The antibody Fv in this study covered a surface of helices, strand residues and connecting loops on a predicted Fe-Mo cluster-binding protein of the NifX family, from Eubacteriales. All structures were computed, and every verdict on binding was a prediction drawn from a model of the interface, with nothing measured.

Target: MDKTLVAVASSDGIVVNNHFGKASKFYIYSIDDDDVSFKEIRNLTPVCEAGNHDEEKLESNLKALSDCEYLLVSKIGFGAQSKAEAFGIEAFEIPGIIEDSIEQMIKYIKIKELFK

Starting design: VH: QVQLTESGPGLVAPSQSLSITCTVSGFLLSKKEVHWVRQPPGKGLEWLVVITVKGKAEYNSALKSRLSISKDNSKSQVFLKMNSLQTDDTAMYYCARQNNFDYWGQGTTLTVSS VL: DIELTQSPATLSVTPGDSVSLSCRASQSVNSLLHWYQQKSHESPRLLIKYASTLESGIPSRFSGSGSGTDFTLSINSVETEDFGMYFCQQGFSWPETFGGGTKLEIK

Here is the predicted structure of the unmutated complex.
Amino acid sequence: MDKTLVAVASSDGIVVNNHFGKASKFYIYSIDDDDVSFKEIRNLTPVCEAGNHDEEKLESNLKALSDCEYLLVSKIGFGAQSKAEAFGIEAFEIPGIIEDSIEQMIKYIKIKELFK
Amino acid sequence: QVQLTESGPGLVAPSQSLSITCTVSGFLLSKKEVHWVRQPPGKGLEWLVVITVKGKAEYNSALKSRLSISKDNSKSQVFLKMNSLQTDDTAMYYCARQNNFDYWGQGTTLTVSS
Amino acid sequence: DIELTQSPATLSVTPGDSVSLSCRASQSVNSLLHWYQQKSHESPRLLIKYASTLESGIPSRFSGSGSGTDFTLSINSVETEDFGMYFCQQGFSWPETFGGGTKLEIK
């Protein structure tokens, strides 16, 4: 069975604290039922919204996360969220301590599966 | 457990069309994208096309006029069609998963010969 | 299109030697550079993803480094099973492209 991966936008590896467009570090976690384990850090060039929008950078950053089913950020724009879905990534805005934010995401996903 | 399997006609005459199918298991086509890559005998790899999770296609511009891709999520199948075949389209055709090609099929050989 | 130039084209080595293979991109691909091994009559096999992350099940003697335009695949103490072709691939922009390959052969 393929394991579920979640990417977390974080500057410090402790809290979910980055807007997707400004994030340069993504902490990758593996989820196996309720077991959560850290896998790796991916360093990406931020999708800068200050001054110039860069669609190519948005797509390249989403490609670099496309093996992850879920993305945790403090904030993500509707357009970026829609584009993430094209890459198979469901984004969640759940700031807070990473462990708590992942737990909260898992609870939401389980509830959503009940109403599938 | 993740597996991709290509199937195709093997031998086709010039000017005809190719249809090949990639059948996948161990993952959902609604969650992972699939690419087609070919390799002429004794040569390097050439990227052809991707079909995204939402079914949008992006083609290699050099071949775009002759290629089309579609998929059926419920059958776990991806379909590649190539028109106006020429002898230099002779190659091994692979399907591969995701942008980092973490899983490849075994490939299917296409020979274009009269 | 982003051109990937691999060098050298051929490396002839003795088992136990350590080697480095180069892949240079014509423009930045950030860390979206992946490495594959292909043995005769086999499909390519992912070795290194995102420039430096070892794929599950790949021996630790393989490693990758670099970002932007210059990338290196290293094999520490080559084993007889390592001989074959090695390709780099960029996933940064469509069309995705591959390098021309480096043949690793026994001396």

Heavy and light chain residues carry the prefixes H: and L:, and target residues have none. Numbering is sequential along each chain.

At the start, the light chain lay across strand residues E40 and R42, loop residue T45 and the helix bearing S60, K63 and A64. The heavy chain covered E85 to G88 and reached the loops at D2 and D67. Each round mutated the incumbent, the best design so far, and was judged against it.

Round 1 combined H:T52L in CDR-H2, where threonine grazed A86, with L:N30D in CDR-L1, where asparagine hydrogen-bonded to T45. The pair was expected to enhance affinity greatly and became the incumbent. H:L52 packed against F87, while L:D30 bonded to the side chain and backbone of T45 and formed a salt bridge with K57. Added nonpolar contact and charge pairing could both have helped.

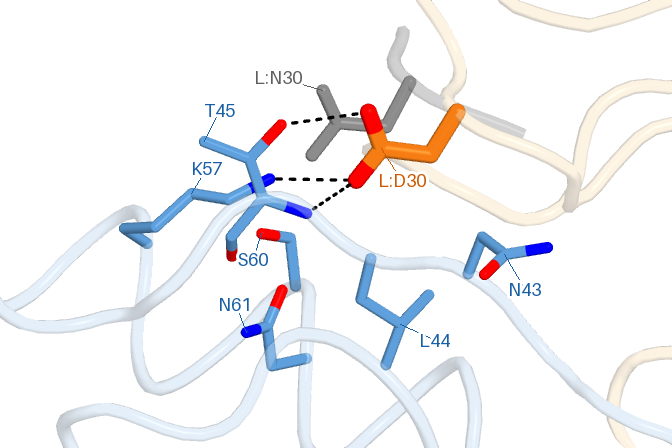
L:N30D near T45 and K57, with the old side chain gray, the new one orange and target residues blue. Here and below, any dashes link polar atoms that lie close in one sampled model; the text counts only contacts that most of the models share.

Round 2 paired H:R97P, at the CDR-H3 arginine bridged to D2, with L:D30S, at the aspartate holding T45 and K57. The variant was expected to be a far weaker binder. Neither new residue kept a steady contact. Two salt bridges had gone, and proline may also have distorted the loop.

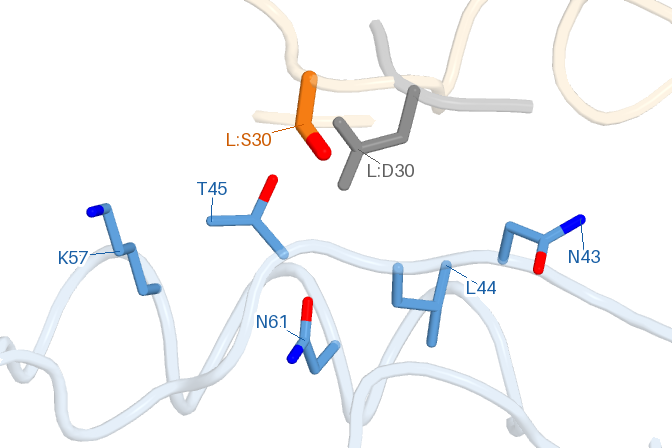
L:D30S beside T45 and K57.

In round 3, L:S31K replaced a CDR-L1 serine that lightly touched N43 and L44. It was predicted to be damaging. The lysine merely brushed N43, so it probably brought bulk and positive charge near R42 without finding a partner.

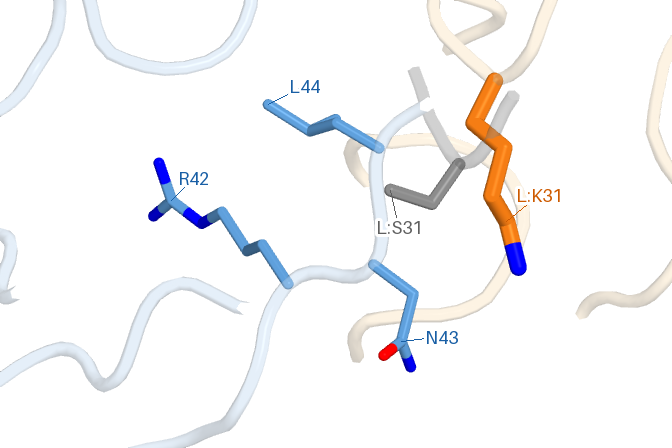
L:S31K with R42, N43 and L44.

Round 4 tested L:L32Y, at a CDR-L1 leucine resting on K63 and A64. The mutation was expected to reduce affinity. Tyrosine packed against L44, S60, N61 and A64 and hydrogen-bonded to N61, but L:Y50 lost D67 and L:T53 lost its bond to E40. The ring seemed to win its contacts at its neighbors' expense.

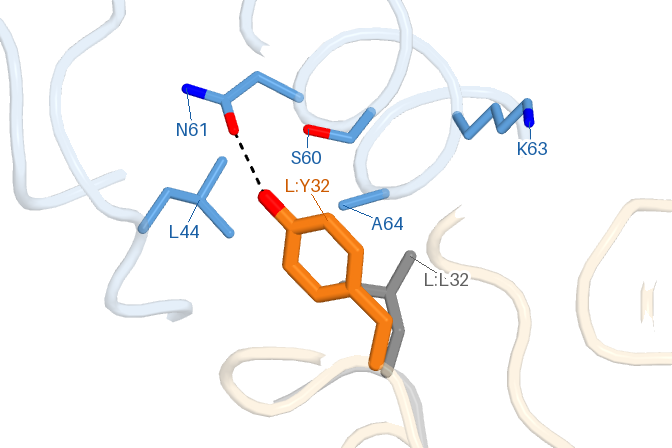
L:L32Y among L44, S60, N61 and A64.

L:T53Y, in round 5, altered a CDR-L2 threonine that packed against and hydrogen-bonded to E40. It was predicted to be tolerated, without gain, and the incumbent stayed. Tyrosine lay on E40 and R42 and bonded to the I41 backbone, apparently trading one set of contacts for an equivalent one.

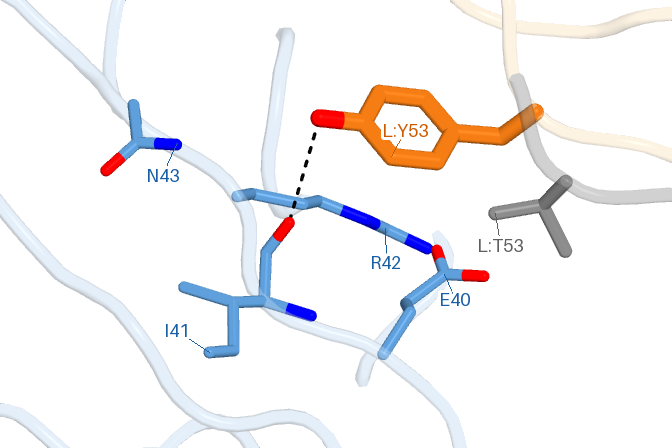
L:T53Y beside E40, I41 and R42.

Round 6 joined H:K54L, at a CDR-H2 lysine lying against E85, with L:F92L, at a CDR-L3 phenylalanine lying against S60. Predicted affinity was essentially unchanged, and the pair was set aside. H:L54 packed on E85 and A86, while L:L92 kept S60 and made a backbone hydrogen bond to K63. Either both mutations were neutral or their effects canceled.

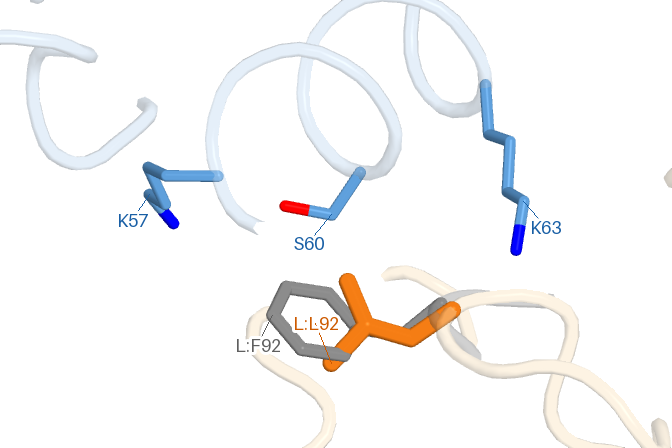
L:F92L near S60 and K63.

Round 7 made L:F92L alone, again replacing the ring on S60. This design was expected to be a stronger binder and became the incumbent. L:L92 packed on S60 and formed backbone hydrogen bonds to both S60 and K63, perhaps because leucine let the loop settle better against the helix. By comparison, H:K54L had probably offset this benefit in round 6.

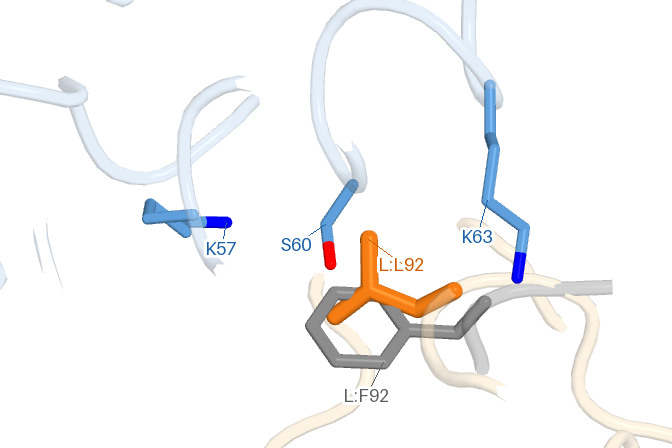
L:F92L with K57, S60 and K63.

Round 8 brought together H:R97N, at the salt bridge to D2, and L:T53K, at the hydrogen bond to E40. The combination was predicted to be severely damaging. The complex could not be modeled with confidence, so no new contacts could be read. Loss of the D2 bridge, shared with round 2, was a plausible but unisolated cause.

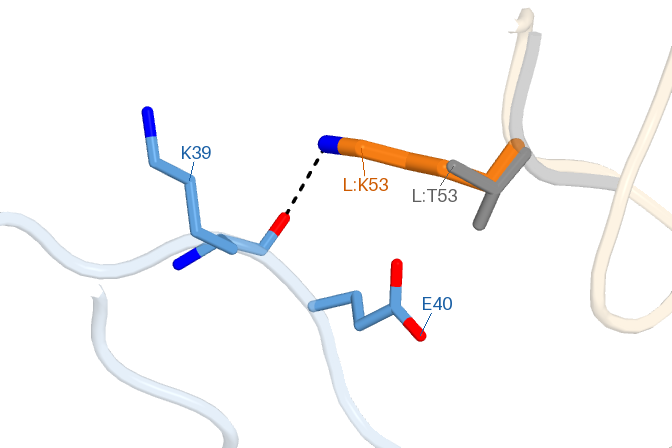
L:T53K with K39 and E40.

In round 9, H:V53F enlarged a CDR-H2 valine that sat on F87. A reduction in affinity was expected. Phenylalanine spread over E85, A86, F87 and G88, and these wider contacts did not explain the loss.

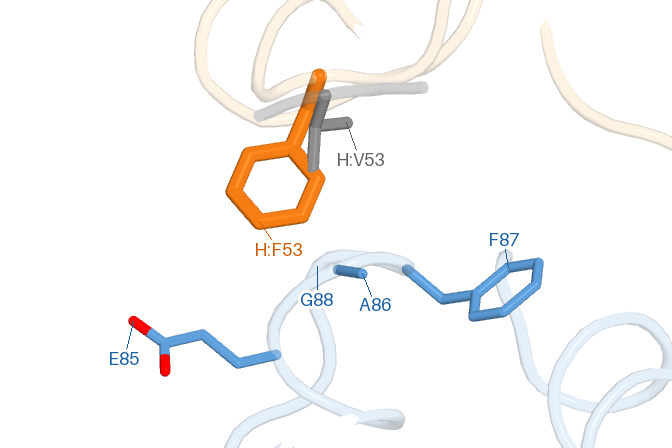
H:V53F over E85, A86, F87 and G88.

Round 10 tried H:K32R, at a CDR-H1 lysine only just reaching D2. The exchange was predicted to be neutral and was not kept. Arginine formed a salt bridge with D2, which perhaps added little because H:R97 already paired with that aspartate.

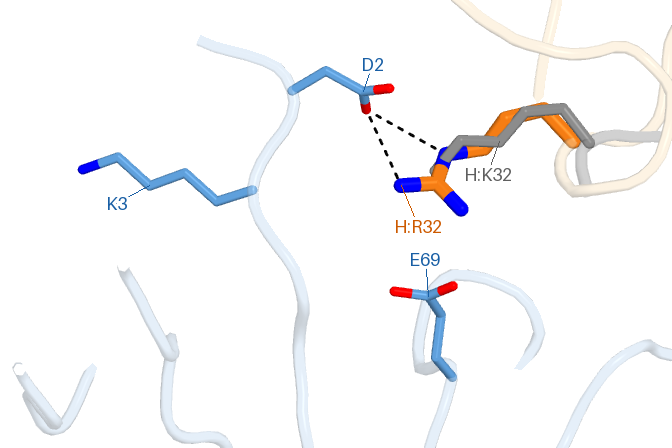
H:K32R near D2 and E69.

Round 11 introduced L:S31R, at a serine that now hydrogen-bonded to the N43 backbone. It was expected to reduce affinity sharply. Arginine barely met N43, and across the interface H:L52 came off F87. As with lysine, a long cationic side chain seemed ill suited to a site where a small hydroxyl could reach the backbone.

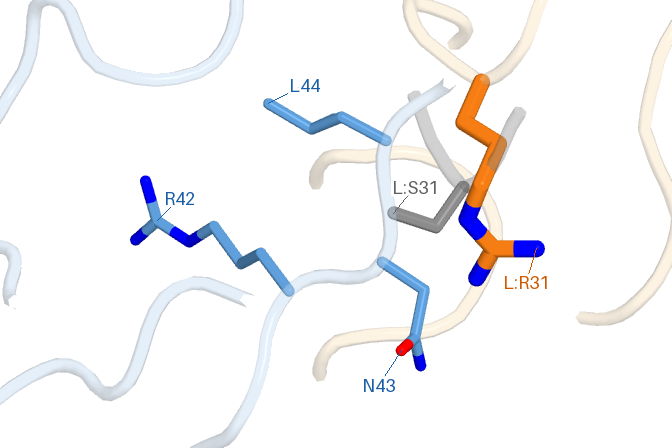
L:S31R beside R42, N43 and L44.

L:Y50K followed in round 12, at a CDR-L2 tyrosine that packed on E40 and R42 and hydrogen-bonded to R42 and D67. A much weaker binder was predicted. Lysine bridged to D67 but put its charge close to R42. Repulsion and the loss of the ring probably outweighed the new ion pair.

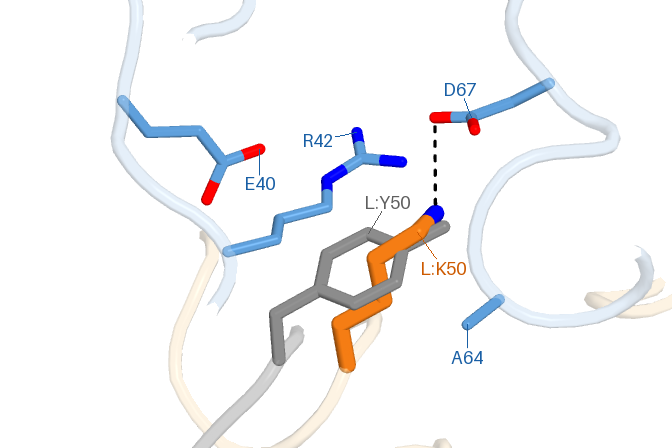
L:Y50K among E40, R42 and D67.

Round 13 combined L:D30N, at the aspartate engaging L44, T45 and K57, with L:L92I, at the leucine engaging S60 and K63. Together they were predicted to be damaging. L:N30 only skimmed S60, while L:I92 kept its packing and the K63 bond but lost the backbone bond to S60. Either loss could have contributed.

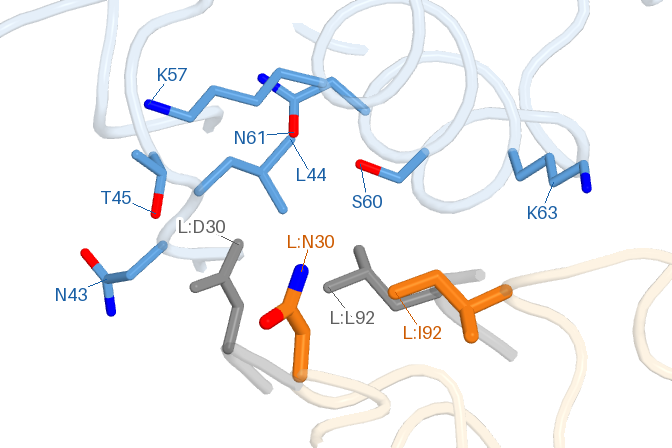
L:D30N and L:L92I with T45, K57, S60 and K63.

In round 14, H:E58H replaced a CDR-H2 glutamate that lay close to the like-charged E59. The mutation was predicted to be advantageous and was carried into a new incumbent. Histidine hardly touched E59, so the gain probably came from relieving repulsion. Elsewhere, H:N99 gained a hydrogen bond to K63 and H:K32 packed on D2.

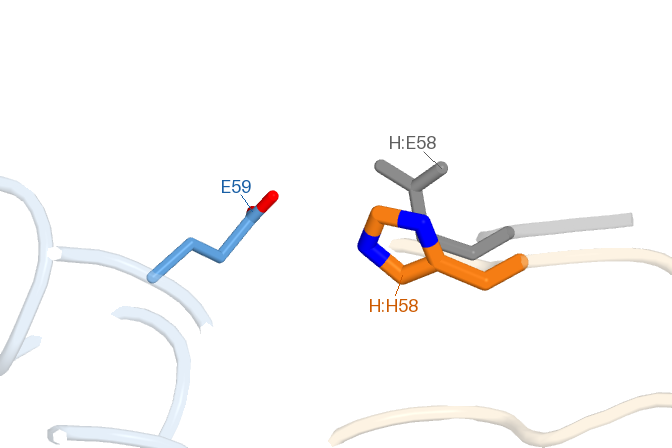
H:E58H beside E59.

Round 15 made L:D30N by itself, at the aspartate packed on L44, bonded to T45 and bridged to K57. The variant was expected to bind far more weakly. Asparagine lost all these contacts and only grazed S60. Because the two side chains are nearly the same size, the negative charge was most likely what secured this site.

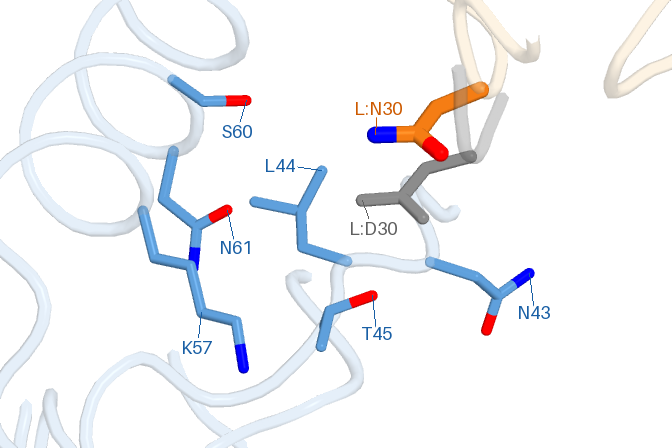
L:D30N with L44, T45, K57 and S60.

Round 16 returned to H:K32R, with the lysine now packed on D2. The prediction was that it would be tolerated but no better, leaving the incumbent in place. Arginine bridged to both D2 and E69, though ion pairs may barely repay the cost of shedding water.

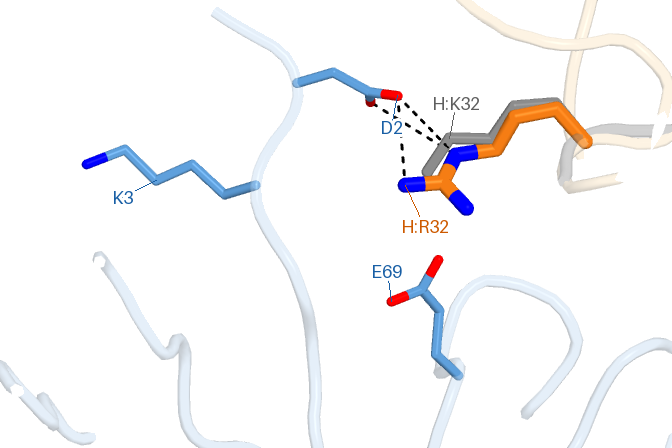
H:K32R with D2, K3 and E69.

Round 17 trimmed the leucine resting on A64 with L:L32A. Expected affinity stayed about level, and the mutation was not retained. Alanine scarcely reached A64, while L:Y50 exchanged its bond to D67 for one to the A64 backbone. Given the tyrosine result, this position seemed to accept lost bulk more readily than added bulk.

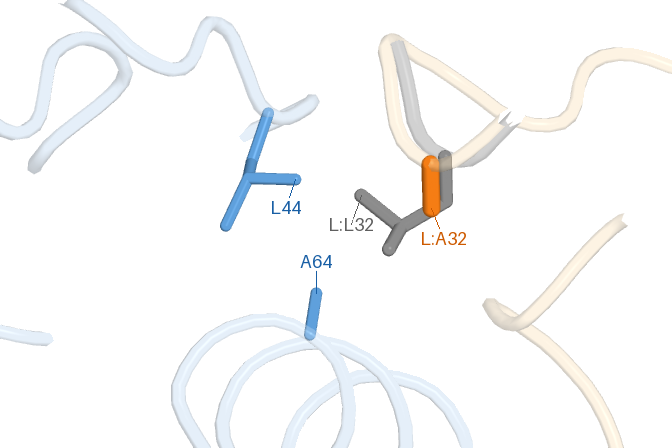
L:L32A near L44 and A64.

The best design overall was that of round 14, carrying H:T52L, H:E58H, L:N30D and L:F92L. It had a confidently modeled interface and was expected to be a far stronger binder than the starting design.

Final design: VH: QVQLTESGPGLVAPSQSLSITCTVSGFLLSKKEVHWVRQPPGKGLEWLVVILVKGKAHYNSALKSRLSISKDNSKSQVFLKMNSLQTDDTAMYYCARQNNFDYWGQGTTLTVSS VL: DIELTQSPATLSVTPGDSVSLSCRASQSVDSLLHWYQQKSHESPRLLIKYASTLESGIPSRFSGSGSGTDFTLSINSVETEDFGMYFCQQGLSWPETFGGGTKLEIK

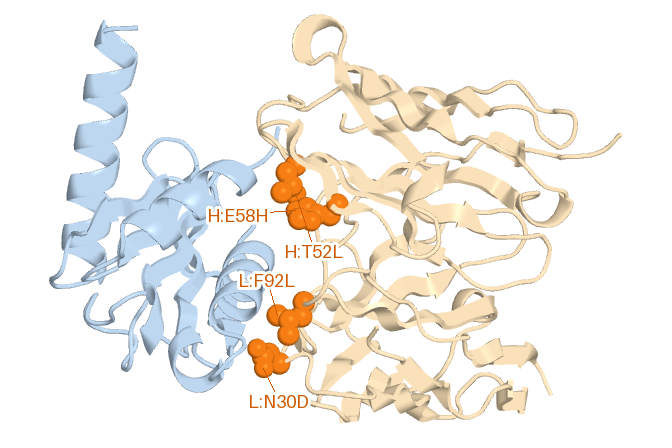
The final complex, with the target pale blue, the binder pale orange and side chains that differ from the start as orange spheres.

For this target, the predictions favored well-placed charge and moderate side-chain size. The clearest needs were aspartate at L:30, facing T45 and K57, and tyrosine at L:50, spanning R42 and D67. Leucine at L:92 suited the helix at S60 and K63, where L:W94, L:E96 and H:N99 also gathered. The nonpolar patch at A86 and F87 was covered by leucine at H:52 and valine at H:53, and arginine at H:97 paired with D2, although H:52 and H:97 were never varied alone.

The predictions argued against an acid at H:58 beside E59, long cationic residues in place of the serine at L:31 or the tyrosine at L:50, and aromatic rings at L:32 and H:53. Extra contacts, even salt bridges, did not reliably raise predicted affinity, whereas removing a like-charge encounter did.